Designing a minibinder for a weevil odorant binding protein

The target is an odorant binding protein from the sweet potato weevil, Cylas formicarius. The site is a mostly helical surface where methionines and leucines lie among polar side chains and arginines.

Target sequence: MNQLVLVMVLICSVYSQLQLPPERLQVVMKYNAECQKESKVPQMMLMNTLRGEFEEDDRLKNHLFCLGKRMNYIDGEGNFNETEIRKDMSTGLSNDRIEVAVKECLVRKATPIQTAFDSIHCISKEYRL

Starting binder, 69 residues: NIFDSLSPKEQRKVIYTAILEIIESRMQGVKEFILDNPDIDPEIRKRAEERLDDLRVARFLTLEKLYLD

Modelled complex:
């Protein structure tokens, strides 16, 4: 029973791990635009972040915290919404990789803003491939 | 033809959707190359990973055109 479900999930992961559904992507792009206005993060800094270059700059940290809150991944106190995070991870990562990413990346730091920055930086490595 | 009957906004959406599909296909190809060749020359792997990073940025910019116009 569970073996057949795992096989079907893995097959879907091969076809779906490339991207979020279009409806979800549109929401992410909307939230990103709104958070960019609030944070004043420079466009070049965001482009570098997409390349994996996470500069320690308060504007970028505020941007990523805003996005994490809008996506319902993290609340204002730094608590992770693991269910929502796992749902989006399942579009691009196998279950084994999701478990590694959650264990290694969803770690509280000194502040909610640093928590968001470090967790997103960590997770971005799991989406690299 | 059908494309010529579309509004300029609809034509741009068709074009950017096609561009997005090309980018995503290229990203998948680079990803498969890296995964299929775990022992390749580290310099070749680095260049492939940089290509994937550049495609990720291109995809983001295409999504902006597609969803935020």
């Amino acid at each position: 029973m569970n073996q057949l479900v795992l096989v079907m999930v893995l097959i879907c992961s091969v076809y779906s791990q490339l991207q979020l559904p279009p409806e979800r992507l549109q929401v992410v792009m909307k939230y990103n635009a709104e958070c960019q206005k609030e944070s004043k993060v420079p466009q070049m800094m965001l482009m570098n972040t997409l390349r994996g270059e996470f500069e320690e700059d308060d504007r970028l940290k505020n941007h990523l915290f805003c996005l994490g809150k809008r996506m319902n991944y993290i609340d204002g106190e730094g608590n992770f919404n693991e269910t929502e995070i796992r749902k989006d991870m399942s579009t691009g990562l196998s279950n084994d990789r999701i478990e590694v990413a959650v264990k290694e990346c969803l770690v509280r730091k000194a502040t909610p803003i640093q928590t968001a920055f470090d967790s997103i930086h960590c997770i971005s490595k799991e989406y690299r491939l | 033809n059908i494309f010529d009957s579309l509004s300029p906004k609809e034509q741009r959406k068709v074009i950017y959707t096609a561009i997005l599909e090309i980018i995503e296909s290229r990203m998948q190809g680079v990803k498969e190359f890296i995964l299929d060749n775990p022992d390749i020359d580290p310099e070749i792997r680095k260049r492939a990973e940089e290509r994937l990073d550049d495609l990720r940025v291109a995809r983001f910019l295409t999504l902006e055109k597609l969803y935020l116009d």

The binder rests mainly on its second helix. Its Phe60 lies against target Met29, Asn32, Met47 and Leu50, while its Asp53 and Asp54 form salt bridges with target Arg128 and Arg51, respectively. All structures and binding outcomes here are computed predictions, not laboratory measurements. Each trial edits the baseline, meaning the best binder so far, and is compared with it.

1. Does Lys31Ala strengthen the binder's predicted hold on the target? No, predicted binding gets weaker. Lys31, on the binder's first helix, only grazes target Gln17 and Leu129, yet with alanine there the binder cannot be placed reliably. Such faint contacts do not explain the loss. The starting design remains the baseline.

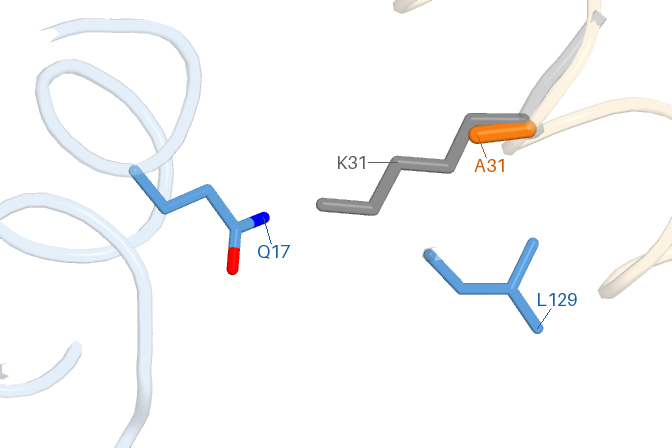
Lys31Ala laid onto the earlier pose, with the old side chain in gray, the new one in orange, and target Gln17 and Leu129 in blue. These views use one predicted model apiece and draw its polar contacts as dashes; the text follows the consensus of the predictions, so the two can differ.

2. Is Glu64Gln predicted to strengthen or weaken binding? It is predicted to strengthen it. On the second helix, glutamine keeps the glutamate's packing against target Met29 and adds a hydrogen bond to target Gln43. Binder Leu68 also gains contact with target Ala33. The neutral amide has the same reach as the acid but can donate hydrogen bonds as well as accept them, which probably suits this spot. Gln64 joins the baseline.

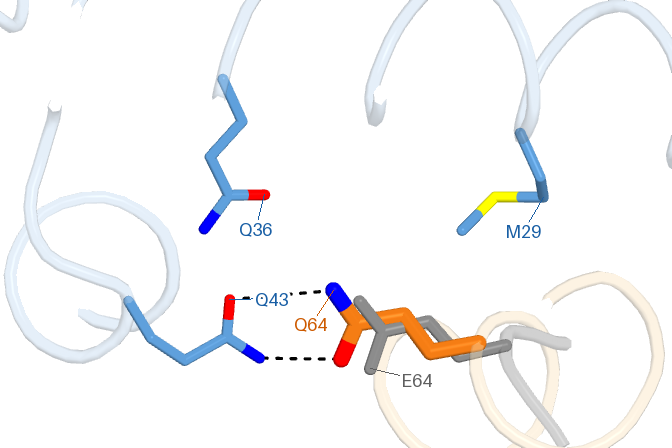
Glu64Gln with target Met29, Gln36 and Gln43.

3. Is the Asp53Thr variant expected to hold on as well as before? No, it is expected to hold on less well. Threonine on the second helix still rests against target Arg51, but it has no charge to pair with target Arg128. The binder shifts, and its Asp54 loses the salt bridge to Arg51 too. Losing both charge pairs is the likely cost, so Asp53 stays.

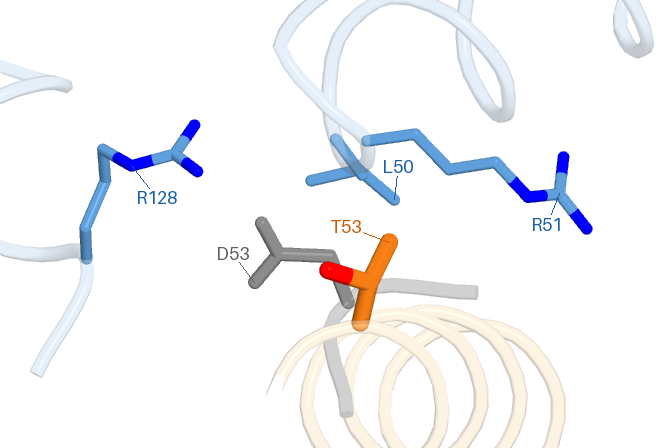
Asp53Thr with target Leu50, Arg51 and Arg128.

4. Does Leu68Asn strengthen the modelled hold? Yes, modelled binding improves. In the loop after the second helix, leucine lies against target Met29 and Ala33. In a shifted pose, asparagine keeps the Met29 contact and hydrogen bonds to that residue's backbone. A small polar group may suit this edge of the interface better than a greasy one. Asn68 is carried forward.

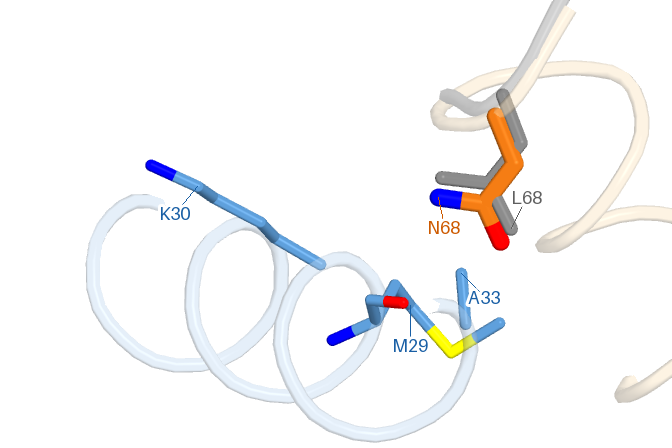
Leu68Asn with target Met29, Lys30 and Ala33.

5. Is Arg59Tyr predicted to strengthen or weaken binding? The prediction is stronger binding. Arg59, on the second helix, has no steady partner, and tyrosine only brushes target Ser16 and Gln17. Meanwhile binder Leu63 loses contact with target Leu25. These contacts offer no clear reason for the gain, but Tyr59 enters the baseline.

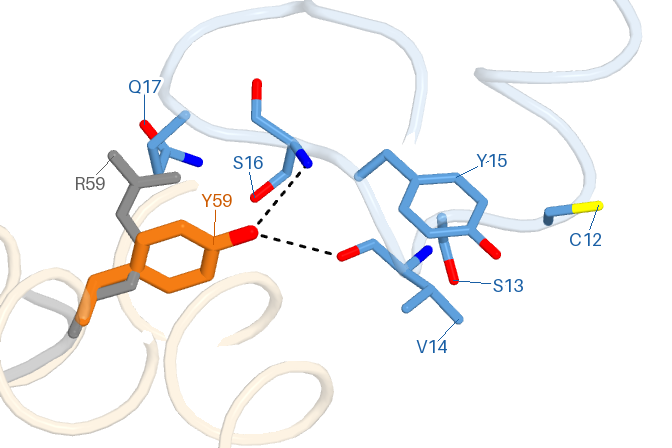
Arg59Tyr with the target stretch from Cys12 to Gln17.

6. Is the Ile34Val/Leu52Met/Leu61Phe variant expected to hold on as well as before? No, its predicted hold is far weaker. On the second helix, Phe61 extends the leucine's contact with target Met47 to target Gln43, Leu46 and Leu50. However, the pose shifts: binder positions 34 and 52 leave target Leu129, and binder Arg56 and Gln64 lose their hydrogen bonds to target Arg128 and Gln43. The wider packing apparently cannot repay those losses, and all three edits are dropped.

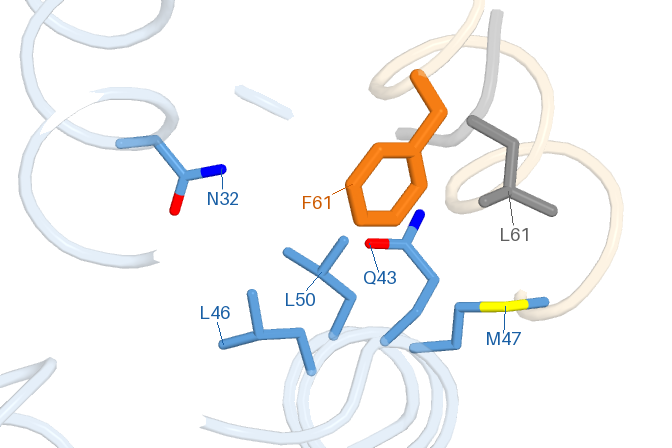
Leu61Phe with target Asn32, Gln43, Leu46, Met47 and Leu50.

7. Does Asp54Met/Arg56Gln/Tyr59Phe strengthen the computed hold? No, computed binding gets much weaker, and no reliable pose emerges. These second-helix edits remove the acid that pairs with target Arg51, the arginine that bonds to the backbone of target Tyr127 and Arg128, and the hydroxyl of binder Tyr59. The first two look costlier, though the trial cannot separate them. The baseline stands.

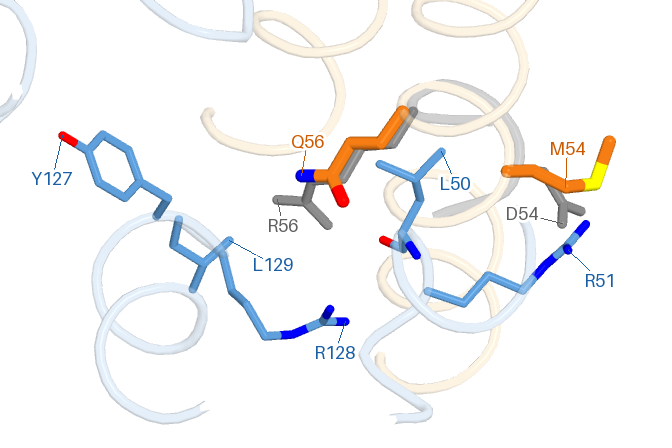
Arg56Gln and Asp54Met laid onto the earlier pose, with target Leu50, Arg51, Tyr127, Arg128 and Leu129.

8. Is Gln11Arg/Glu21Ile/Leu61Asn predicted to strengthen or weaken binding? It is predicted to weaken it greatly, leaving the binder's placement uncertain. Gln11 and Glu21, on the first helix, have no steady target contact, whereas binder Leu61 sits against target Met47. A polar amide may fit poorly beside that methionine, although the other edits could also contribute. None is kept.

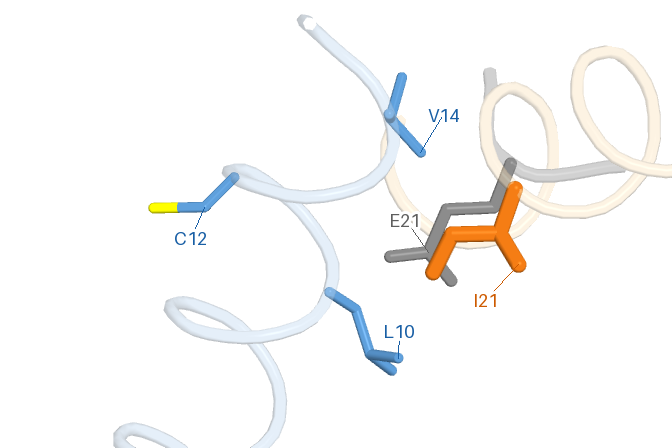
Glu21Ile with target Leu10, Cys12 and Val14.

9. With Lys31Ala made on the present baseline, is the binder expected to hold on as well as before? No, it is expected to hold on far less well. The light touch on target Gln17 disappears and the binder moves. Its Leu63 regains target Leu25, but its Arg56 loses both packing and a backbone hydrogen bond at target Arg128. The harm may therefore be indirect, acting through the pose. The edit is set aside.

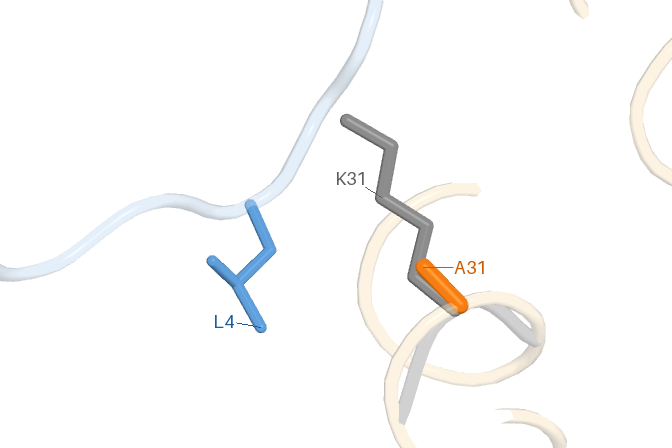
Lys31Ala with the old binder laid onto the new pose, and target Leu4.

10. Does Lys31Ala/Glu49Lys/Leu63Ala strengthen the predicted hold? Yes, predicted binding improves. Binder Ala31 and Lys49 only skim target Leu129, and Ala63 keeps the leucine's contact with target Met29. As the pose shifts, binder Leu35 settles against target Leu129, binder Tyr59 meets target Leu25, and binder Arg56 moves its backbone hydrogen bond from target Arg128 to Leu129. This reseating may explain the gain. Since Lys31Ala alone hurts, one or both second-helix edits probably compensate for it or alter its effect. All three join the baseline.

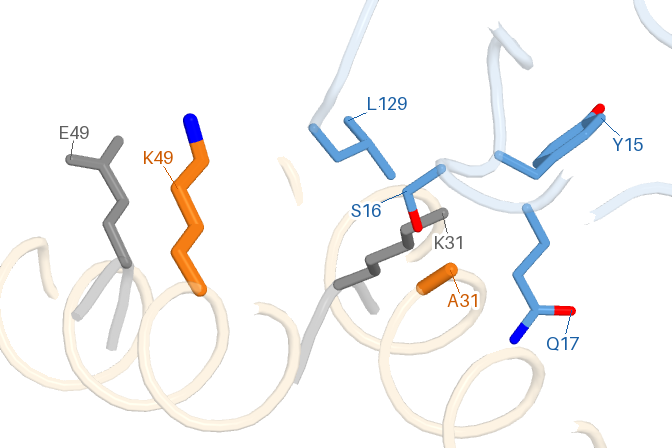
Lys31Ala and Glu49Lys with target Tyr15, Ser16, Gln17 and Leu129.

11. Is Ala18Lys/Ser25Ala/Tyr59Arg predicted to strengthen or weaken binding? Neither; predicted binding stays about the same. The two first-helix positions have no steady target contact before or after. At binder position 59, packing against target Leu25 gives way to a hydrogen bond with the backbone of target Leu18, perhaps an even trade. The baseline is unchanged.

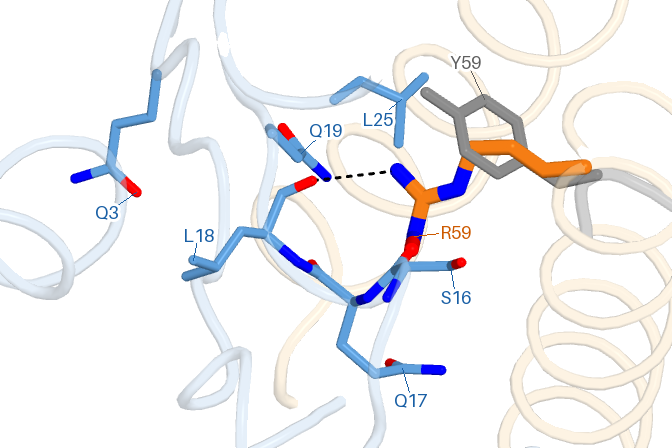
Tyr59Arg with target Ser16, Gln17, Leu18, Gln19 and Leu25.

12. Is the Ser25Leu/Gln28Met/Phe60Asn variant expected to hold on as well as before? No, its predicted hold is much poorer, with no dependable pose. Binder Ser25 and Gln28 lack steady partners, but binder Phe60 nestles among target Met29, Asn32 and Leu50. Replacing that broad ring with a small amide is the likeliest cause, though it is not isolated here. The edits are discarded.

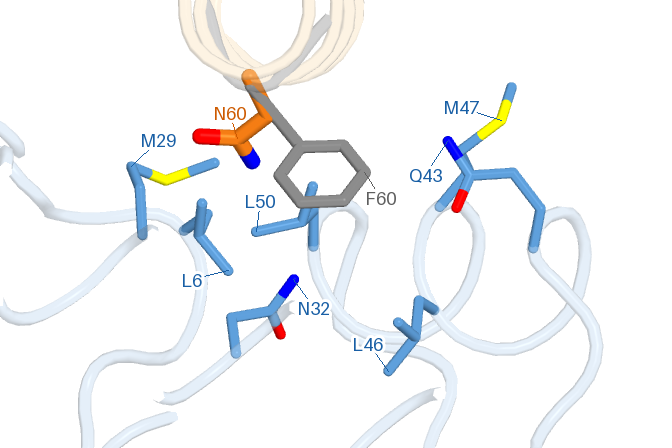
Phe60Asn laid onto the earlier pose, with target Met29, Asn32, Met47 and Leu50.

13. Does Phe60Arg strengthen the modelled hold? No, modelled binding gets far weaker, and the binder again has no trustworthy placement. This time the loss belongs to position 60 alone. Arginine is large, but its charged, flexible side chain is probably a poor substitute for a nonpolar ring between target Met29 and Leu50. Phe60 stays.

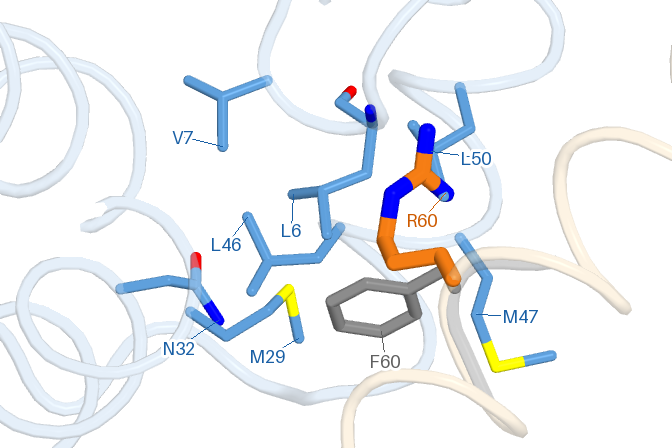
Phe60Arg laid onto the earlier pose, with target Met29, Asn32, Met47 and Leu50.

14. Is Gln64Ser predicted to strengthen or weaken binding? It is predicted to weaken it sharply. Serine hardly reaches target Met29 and loses the hydrogen bond to target Gln43. The pose shifts, and binder Arg56 trades the backbone of target Leu129 for that of target Leu50. Together with the glutamate comparison, this suggests that position 64 benefits from both length and a neutral amide. Gln64 stays.

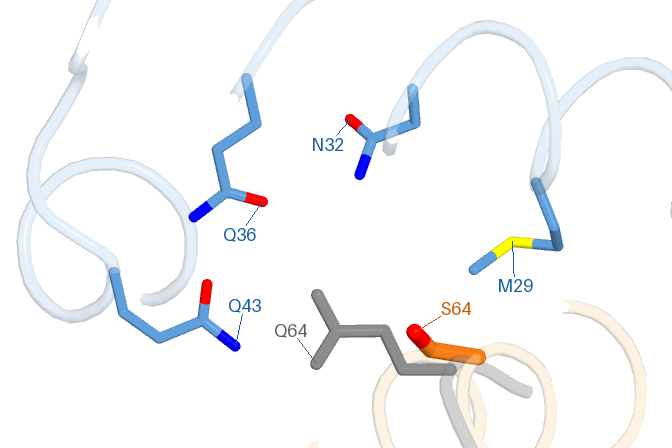
Gln64Ser with target Met29, Asn32, Gln36 and Gln43.

15. Is the Gln28Lys/Leu52Met/Arg56His variant expected to hold on as well as before? No, it is expected to hold on much less well. Binder Arg56 lies against target Arg128 and bonds to the backbone of target Leu129, whereas histidine, in a shifted pose, merely grazes target Leu4, Val5 and Val7. Binder positions 35 and 52 also lose Leu129, while position 28 still has no steady contact. Letting go of the target's C-terminal end plausibly explains the drop. The baseline stands.

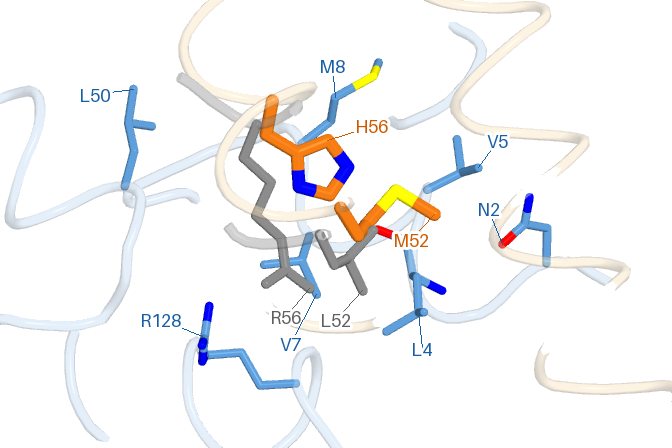
Arg56His and Leu52Met with target Leu4, Val5, Val7, Leu50 and Arg128.

16. Does Asp53Trp/Ala63Tyr/Asn68Trp strengthen the computed hold? No, computed binding falls steeply, and the pose becomes unreliable. Bulky rings replace the acid paired with target Arg128, the alanine against target Met29, and the asparagine bonded to that methionine's backbone. Crowding and lost polar contacts are both plausible, and no single edit can be blamed. None is kept.

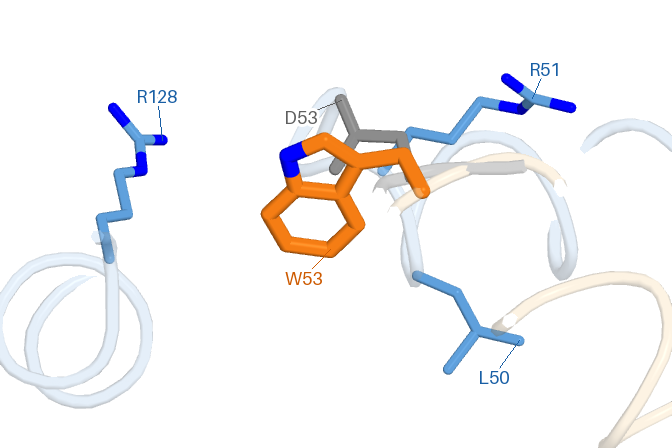
Asp53Trp with target Leu50, Arg51 and Arg128.

17. Is Met27His predicted to strengthen or weaken binding? Neither; predicted binding stays roughly where it is. On the first helix, methionine just brushes target Ser16, while histidine rests against target Leu18. Binder Lys49 gains a hydrogen bond to the backbone of target Leu129 as binder Arg56 leaves it for target Leu50. The contacts seem to rearrange without net benefit, so Met27 stays.

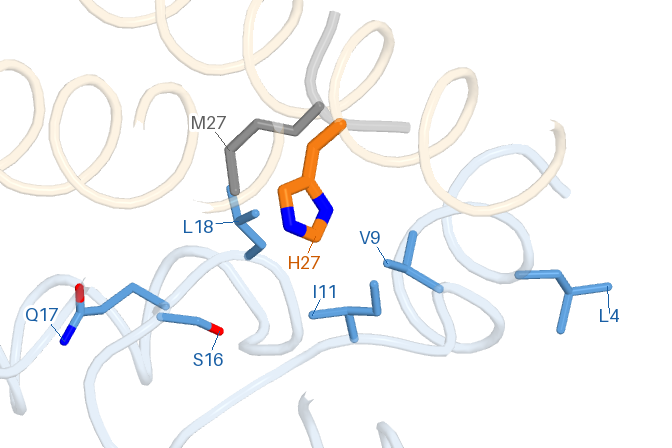
Met27His with target Ser16, Gln17 and Leu18.

The best design is the baseline from trial 10, which carries Lys31Ala/Glu49Lys/Arg59Tyr/Leu63Ala/Glu64Gln/Leu68Asn. It is predicted to bind far better than the start, with a confidently modelled interface.

Final sequence: NIFDSLSPKEQRKVIYTAILEIIESRMQGVAEFILDNPDIDPEIRKRAKERLDDLRVAYFLTAQKLYND

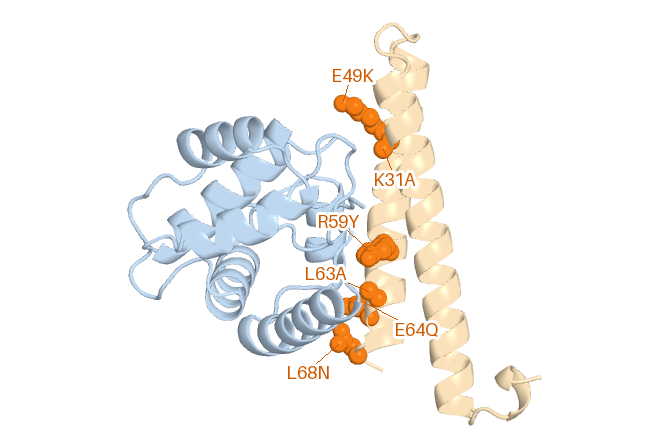
The whole final complex, with the target in pale blue, the binder in pale orange, and side chains that differ from the start as orange spheres.

The predictions favor a binder whose second helix lays nonpolar side chains across target Met29, Met47 and Leu50. Binder Phe60 is central, supported by Val57 and Leu61, with Ala63 and Tyr67 also meeting target Met29. Toward one end of this patch, they favor neutral amides: binder Gln64 reaching target Gln43, and binder Asn68 bonding to the backbone of target Met29. Toward the other, they favor binder Asp53 and Asp54 facing target Arg128 and Arg51, with binder Arg56, Leu35 and Leu52 gathered around target Leu129. Of that group, only Asp53 is tested alone. Tyrosine suits binder position 59, although arginine does about as well in one later combination.

The predictions argue against putting a polar or charged residue at binder position 60, shortening Gln64, removing the acid at 53, or making Lys31Ala by itself. Combinations that replace binder Arg56 or Leu61, or load the interface with large rings, also fare badly. Judge each new contact by what happens across the whole interface, since a local gain can come with a shift that breaks hydrogen bonds elsewhere.